A glutamate on one of the target's strands stood out at the binding site, where an arginine, a tyrosine and a serine of the starting nanobody all converged on it. The target was an RNA polymerase alpha subunit C-terminal domain-containing protein from Pectobacteriaceae, possibly a single domain of it.

Target sequence: MLINYTFNEETATELAGTEFEGPFDCVTVRLYKCFEISDEENYGETKKVCRTVAFVVTEDYVDHIEMRSAFSSYIEAREYFEFIRKKLFGSAPIIYLESIPYKTSSQLFYAGLKTLADINSATDARLLAIKGIGPASLKKLRNSISDLQTKLLYSDE

Starting nanobody (VHH): DVQLVESGGGVVQPGGSLRLSCVASGYTFSKLSFGWYRQAPGKEREKVAHIDPYGPTEYADSAKGRFTISRDESKNTVYLQMNSLRPEDTAAYYCRAYARSLFRSYWGQGTLVTVSS

In silico complex, binder last:
Amino acid sequence: MLINYTFNEETATELAGTEFEGPFDCVTVRLYKCFEISDEENYGETKKVCRTVAFVVTEDYVDHIEMRSAFSSYIEAREYFEFIRKKLFGSAPIIYLESIPYKTSSQLFYAGLKTLADINSATDARLLAIKGIGPASLKKLRNSISDLQTKLLYSDE
Amino acid sequence: DVQLVESGGGVVQPGGSLRLSCVASGYTFSKLSFGWYRQAPGKEREKVAHIDPYGPTEYADSAKGRFTISRDESKNTVYLQMNSLRPEDTAAYYCRAYARSLFRSYWGQGTLVTVSS
């Protein structure tokens, strides 16, 4: 369940995080378990009790943290965390694919295909119609994105 | 396992110049993007300059026209040329490298720049 919560980094534990390069600075998408420490009195004795009160997804910059959403459920928070990661992955420019020649990336760019999401949504037929893109180049392109998606899956561990 | 080592910090008078260096190892240099960051005492760390693998650069407003980021592939080194230095440029300066295939960045230890008369 989505909840209204004020994030406090000092009472939170990072469960997962993945760093992406943004337009000017890097941003880390993080999933936190947030807790509250309180005193519990029992027959004149006081002891500290730690309670989980929220699961929070943030976008962390070097100079500040932006809370995106807070949840009472880990599963819902995890699903939202994955949604944000997938969105940021898809927005990455194809020109930065490490295993693809710069010339290939340029051909795609001038054909109007600028991001990884653009390539993922394009049919093989459309890509093969682009000057300089043949079956071998297409296979390499698809494999390069697939390999990077696999690395994304394990980047939060 | 990317390792970054900064150097070139020191004490300089207002209006002076310094060149910071950041030597990278442990990854293919041409595949890294880099940033220079600074943190003055009691303030948050802030990005000053950025350079992509293919050379595009960007600068914070406070650095535009005075600072230049560059990279030398033959030396695996990123530079920050700082001109017309002001007392408010006094800070620890850090190099950051980002590896896209790892979804991860790495930081240097920092080098201190003091601008005072």

All structures and effects on binding were computed rather than measured. Numbering runs sequentially along each chain and follows no antibody scheme. Every edit was made to the binder, and each variant was built on and compared with the running best, initially the starting design.

## Variant 1: Lys31Met and Tyr98Lys

Lys31 in CDR1 lay against target Glu98. Tyr98 in CDR3 hydrogen-bonded to the backbone of that strand glutamate, Glu19, and packed against target Glu19, Phe20, Glu21 and Cys26. The variant ranked far lower and could not be placed confidently on the target. A flexible lysine probably replaced the ring poorly, although either edit could have been responsible.

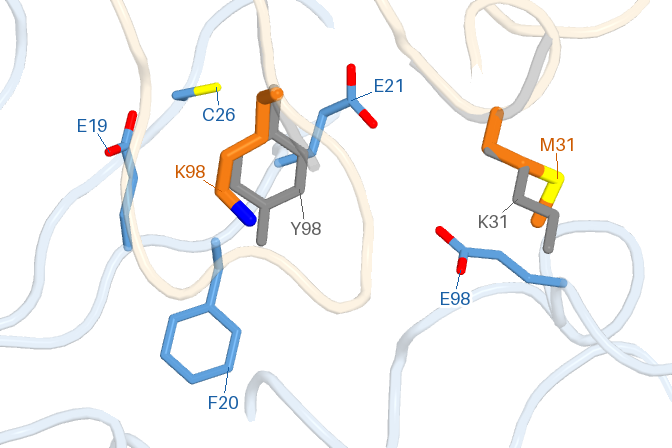
Tyr98Lys and Lys31Met on the earlier pose near target Glu19 and Glu98, with old side chains gray, new ones orange and target residues blue. Throughout, dashed lines are the polar contacts of just the one model drawn; some don't hold up in repeat predictions, and the text doesn't count them.

## Variant 2: Tyr98Phe and Ser105Glu

Both original CDR3 residues hydrogen-bonded to target Glu19. The edits were predicted to impair binding severely, and no reliable pose emerged. Phenylalanine lacks the tyrosine hydroxyl, and the added carboxylate may have repelled Glu19.

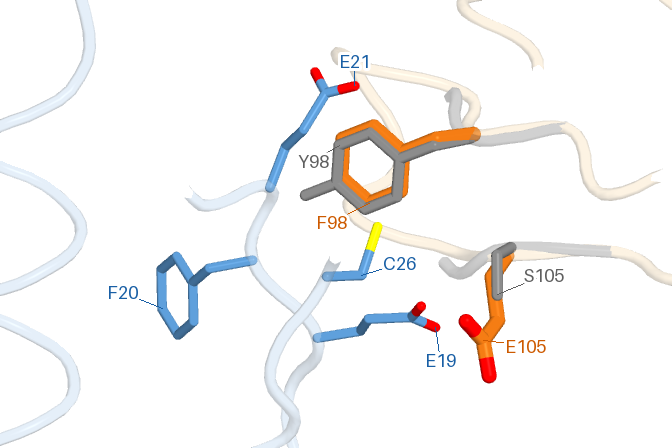
Tyr98Phe and Ser105Glu on the earlier pose, beside target Glu19 and Glu21.

## Variant 3: Asp52Phe and Arg100Pro

Asp52 in CDR2 hydrogen-bonded to target Tyr96 but sat near the like-charged Glu21. Arg100 in CDR3 formed a salt bridge with that glutamate and touched the same tyrosine. This variant ranked higher and became the running best. Phe52 packed against target Pro23, Ile95 and Tyr96, while Pro100 kept the tyrosine contact. Trading repulsion for nonpolar packing plausibly outweighed the lost bridge, and binder Lys31 also gained a salt bridge to target Glu98.

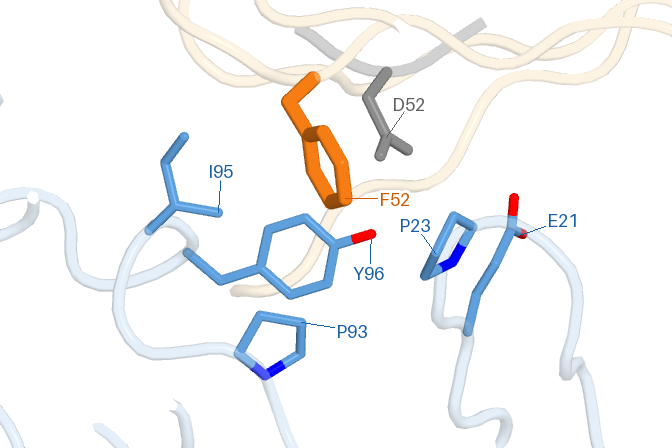
Asp52Phe with target Glu21, Pro23, Ile95 and Tyr96.

## Variant 4: Pro56Ile and Pro100Ala

Pro56 in CDR2 rested on target Ile95 and Tyr102, and Pro100 on target Tyr96. The result was inferior by the score. Both replacements kept the same partners, so the contacts offered no clear explanation; the prolines may have usefully stiffened their loops.

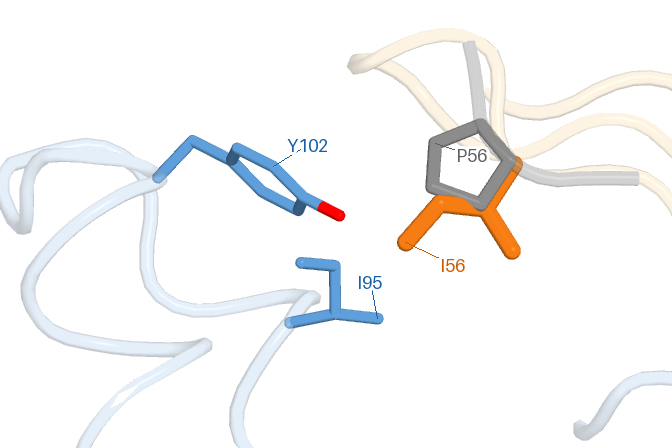
Pro56Ile beside target Ile95 and Tyr102.

## Variant 5: Pro53Arg and Pro100Trp

Pro53 in CDR2 and Pro100 each touched target Tyr96. The edits were predicted to boost binding, and both were carried forward. Trp100 reached beyond the tyrosine to target Phe89, Ala92, Leu116 and Leu148, a hydrophobic patch apparently suited to a broad indole ring. Arg53 added a salt bridge to target Glu98, so neither edit could be credited alone.

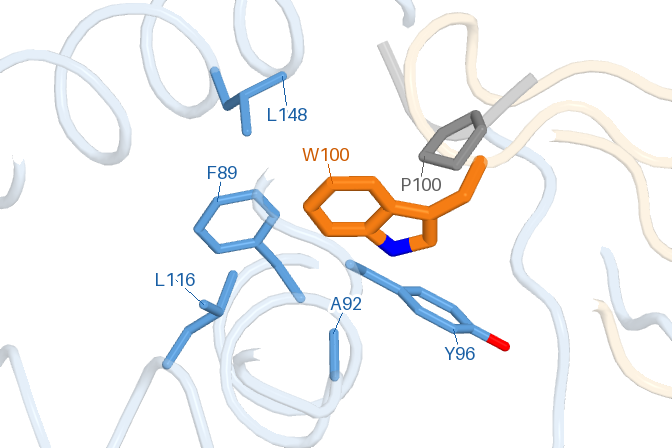
Pro100Trp among target Phe89, Ala92, Tyr96, Leu116 and Leu148.

## Variant 6: Tyr98Ile and Phe103Leu

Tyr98 lay along the target's Glu19 strand, while Phe103 in CDR3 contacted target Thr18, Phe20, Phe89, Lys151, Leu152 and Ser155. The variant was expected to be a much weaker binder. Its pose was uncertain, suggesting that smaller aliphatic groups could not stand in for one or both rings.

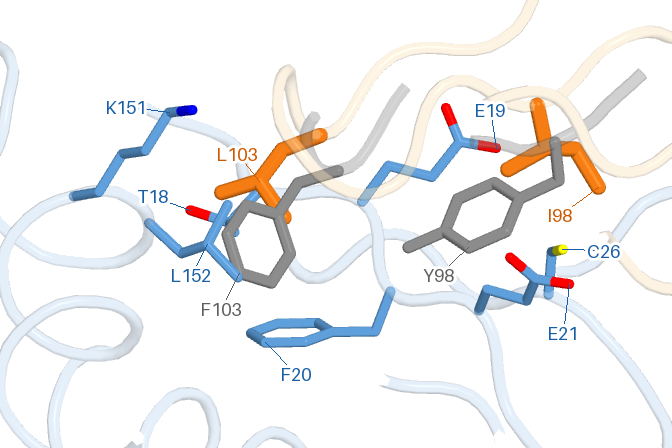
Tyr98Ile and Phe103Leu with target Glu19, Phe20, Lys151 and Leu152.

## Variant 7: Trp100Ile and Phe103Glu

Trp100 and Phe103 covered adjoining, largely nonpolar surfaces that shared target Phe89. Replacing them was predicted to diminish binding sharply, and left no dependable model of the complex. Isoleucine probably covered less surface, and a glutamate would be costly to bury there.

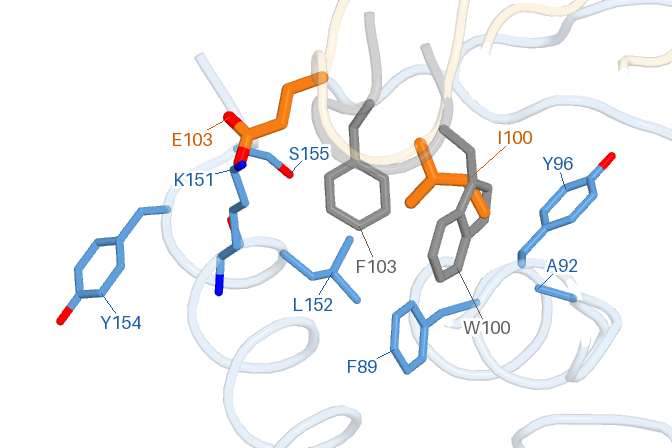
Trp100Ile and Phe103Glu on the earlier pose, near target Phe89, Tyr96 and Leu152.

## Variant 8: Phe52Ile and Glu58Asp

In the running best, Phe52 now lay against target Glu21 and Pro23, and Glu58 in CDR2 against target Phe24. The variant ranked lower. Ile52 met target Ile95 and Tyr96 instead, while Asp58 only grazed Pro23. The shorter side chains seemed less able to reach the target's Pro23–Phe24 loop.

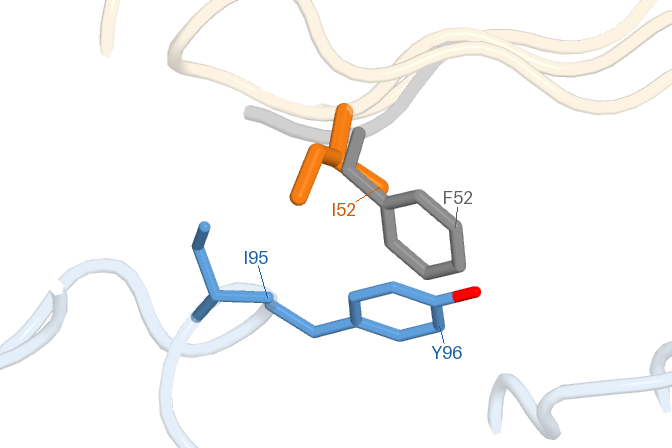
Phe52Ile near target Ile95 and Tyr96, with the old binder laid onto the new pose.

## Variant 9: Glu58Leu and Arg96Tyr

Glu58 touched target Phe24, and Arg96 in CDR3 formed salt bridges with target Glu19 and Asp25 while contacting Cys26. By the score, this pair was far inferior. No pose was confidently assigned. Removing a positive charge from between acidic residues was a likely cause, though it was not tested separately.

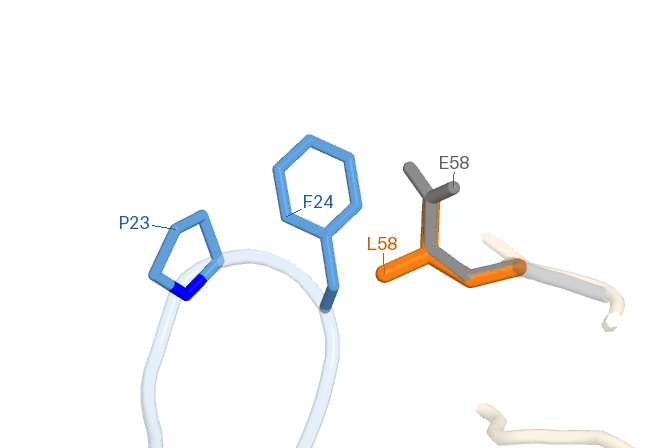
Glu58Leu on the earlier pose, beside target Pro23 and Phe24.

## Variant 10: Tyr98Phe and Arg104Leu

Tyr98 bonded to the backbone of target Glu19, a residue that Arg104 in CDR3 merely brushed. A much weaker binder was predicted. Phe98 still touched target Glu21 and Cys26 but lost the hydrogen bond and the packing against Glu19 and Phe20, while Leu104 remained peripheral. Binder Arg96 also lost its bridge to target Asp25. The missing hydroxyl may have loosened this whole region.

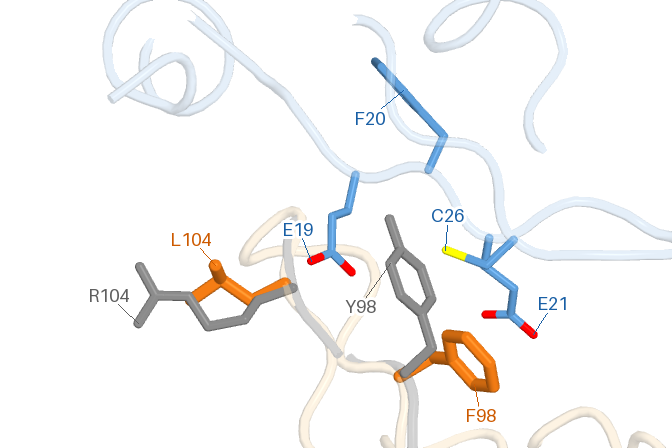
Tyr98Phe and Arg104Leu with target Glu19, Phe20, Glu21 and Cys26.

## Variant 11: Lys31Arg and His50Phe

Lys31 formed a salt bridge with target Glu98, and His50 in CDR2 hydrogen-bonded to target Glu21. These edits were predicted to improve binding and entered the running best. Arg31 preserved the bridge, Phe50 spread across target Glu21, Asp25 and Cys26, and binder Ser101 gained a hydrogen bond to target Glu98. Together, these contacts may have offset the loss of the histidine's bond and of the bridge from binder Arg96 to target Asp25.

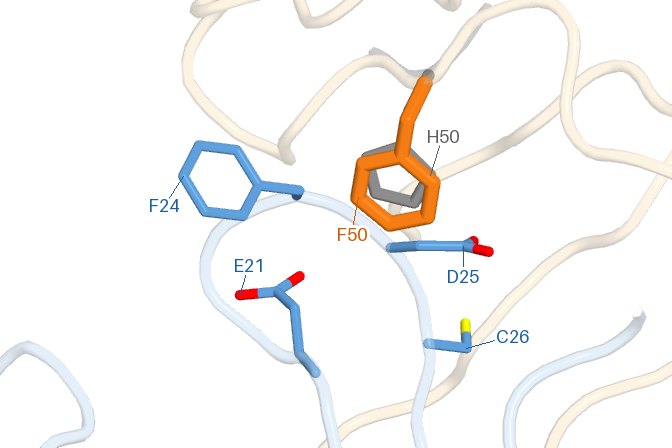
His50Phe with target Glu21, Phe24, Asp25 and Cys26.

## Variant 12: Ser33Tyr and Phe52Trp

Ser33 in CDR1 hydrogen-bonded to target Glu21, and Phe52 rested on Glu21 and Pro23. The variant ranked far below the running best, with no trustworthy placement on the target. Enlarging both side chains around the same glutamate probably caused crowding.

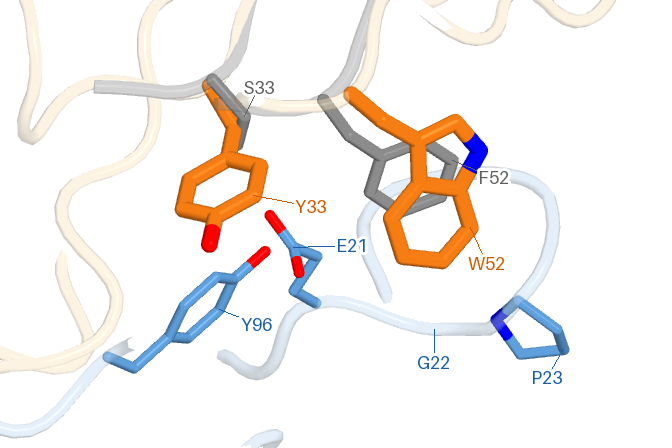
Ser33Tyr and Phe52Trp on the earlier pose, near target Glu21, Pro23 and Tyr96.

## Variant 13: Tyr54Val and Phe103Ser

Tyr54 in CDR2 bonded to the backbone of target Ile95 and lay against Ile95 and Tyr96. Phe103 sat among target Phe20, Phe89, Leu152 and their neighbors. Binding was predicted to be greatly diminished, and the pose was unresolved. Small side chains presumably left gaps where the rings had been.

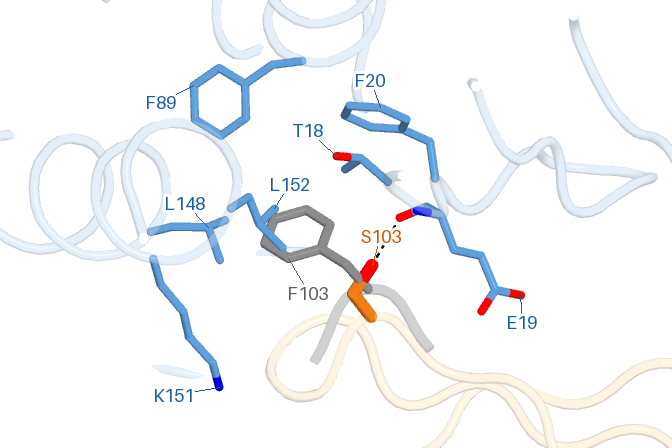
Phe103Ser with target Phe20, Phe89, Lys151 and Leu152.

## Variant 14: Arg53Pro and Tyr98Phe

Arg53 now contacted only target Tyr96, and binder Tyr98 still bonded to the target's Glu19 backbone. The combination was far inferior by the score. Both new residues kept their predecessors' packing partners, but Phe98 lacked the hydrogen bond. This again implicated the hydroxyl, although binder Arg31 also lost its salt bridge to target Glu98.

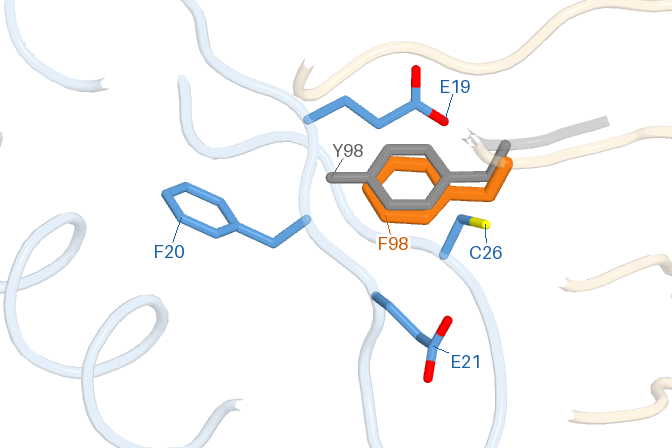
Tyr98Phe against target Glu19, Phe20, Glu21 and Cys26.

## Variant 15: Tyr27Lys and Ser101Thr

Tyr27 in CDR1 scarcely reached target Glu98. Ser101 in CDR3 hydrogen-bonded to that glutamate and, through its own backbone, to target Lys151. The edits were predicted to impair binding greatly. Lys27 made no lasting contact, and Thr101 touched target Leu148 but kept neither bond. Its extra methyl group may have shifted the loop.

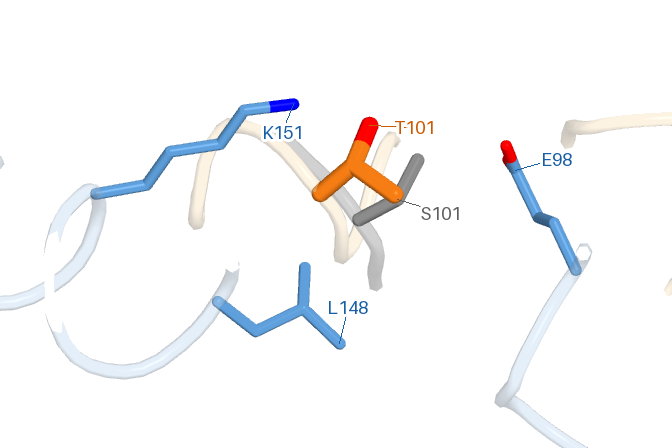
Ser101Thr with target Glu98, Leu148 and Lys151.

## Variant 16: Phe52Tyr and Tyr98Val

Phe52 met target Glu21 and Pro23, and Tyr98 covered the adjacent Glu19 strand. This variant ranked much lower and yielded no convincing pose. Valine offered neither ring nor hydroxyl, a likely liability, while the effect of Tyr52 could not be separated.

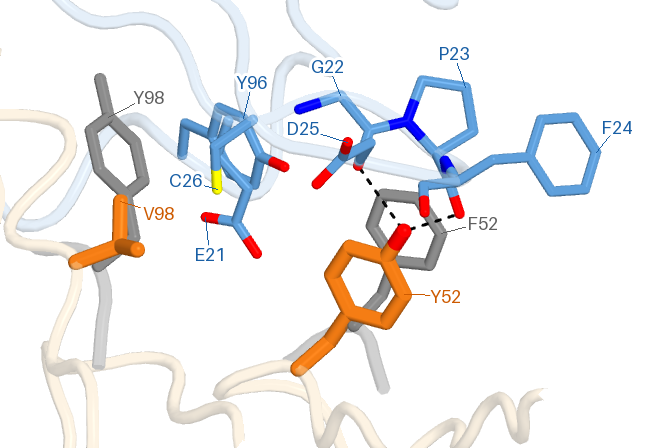
Phe52Tyr and Tyr98Val on the earlier pose, near target Glu21, Pro23 and Cys26.

## The final design and what the predictions favored

Variant 11 was the best overall and ranked far above the start. It carried Lys31Arg, His50Phe, Asp52Phe, Pro53Arg and Arg100Trp, the last by way of proline.

Final sequence: DVQLVESGGGVVQPGGSLRLSCVASGYTFSRLSFGWYRQAPGKEREKVAFIFRYGPTEYADSAKGRFTISRDESKNTVYLQMNSLRPEDTAAYYCRAYAWSLFRSYWGQGTLVTVSS

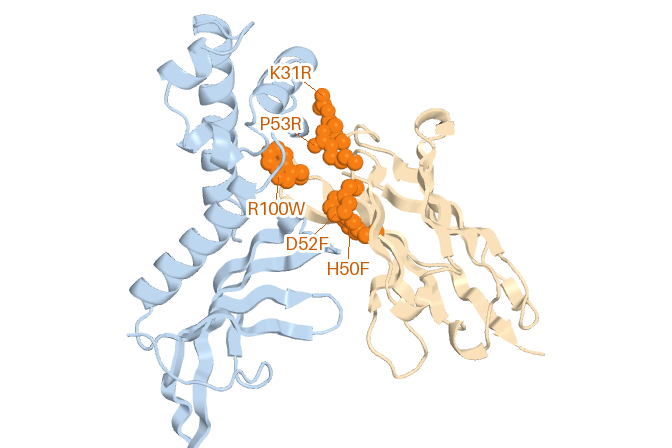
The final complex, with the target pale blue, the binder pale orange and side chains that differ from the start as orange spheres.

The final interface was modelled with confidence, but because edits came in pairs, preferences at single positions remained inferences. The predictions favored large aromatics in CDR3, with Trp100 and Phe103 covering the hydrophobic surface around target Phe89. They most consistently favored binder Tyr98, with its bond to the target's Glu19 backbone: every variant that replaced it, even with phenylalanine, ranked far lower.

In CDR2, the favored designs placed Phe50 and Phe52 along the target stretch from Glu21 to Cys26, and retained Tyr54, Pro56 and Glu58. The target's acidic residues were best met by positive or small polar side chains: binder Arg96 and Ser105 at Glu19, Ser33 at Glu21, and Arg31 and Ser101 at Glu98.

The predictions disfavored acidic side chains beside target Glu19 or Glu21, loss of the positive charge at binder position 96, added bulk at positions 33 and 52 together, and smaller or charged replacements for Phe103.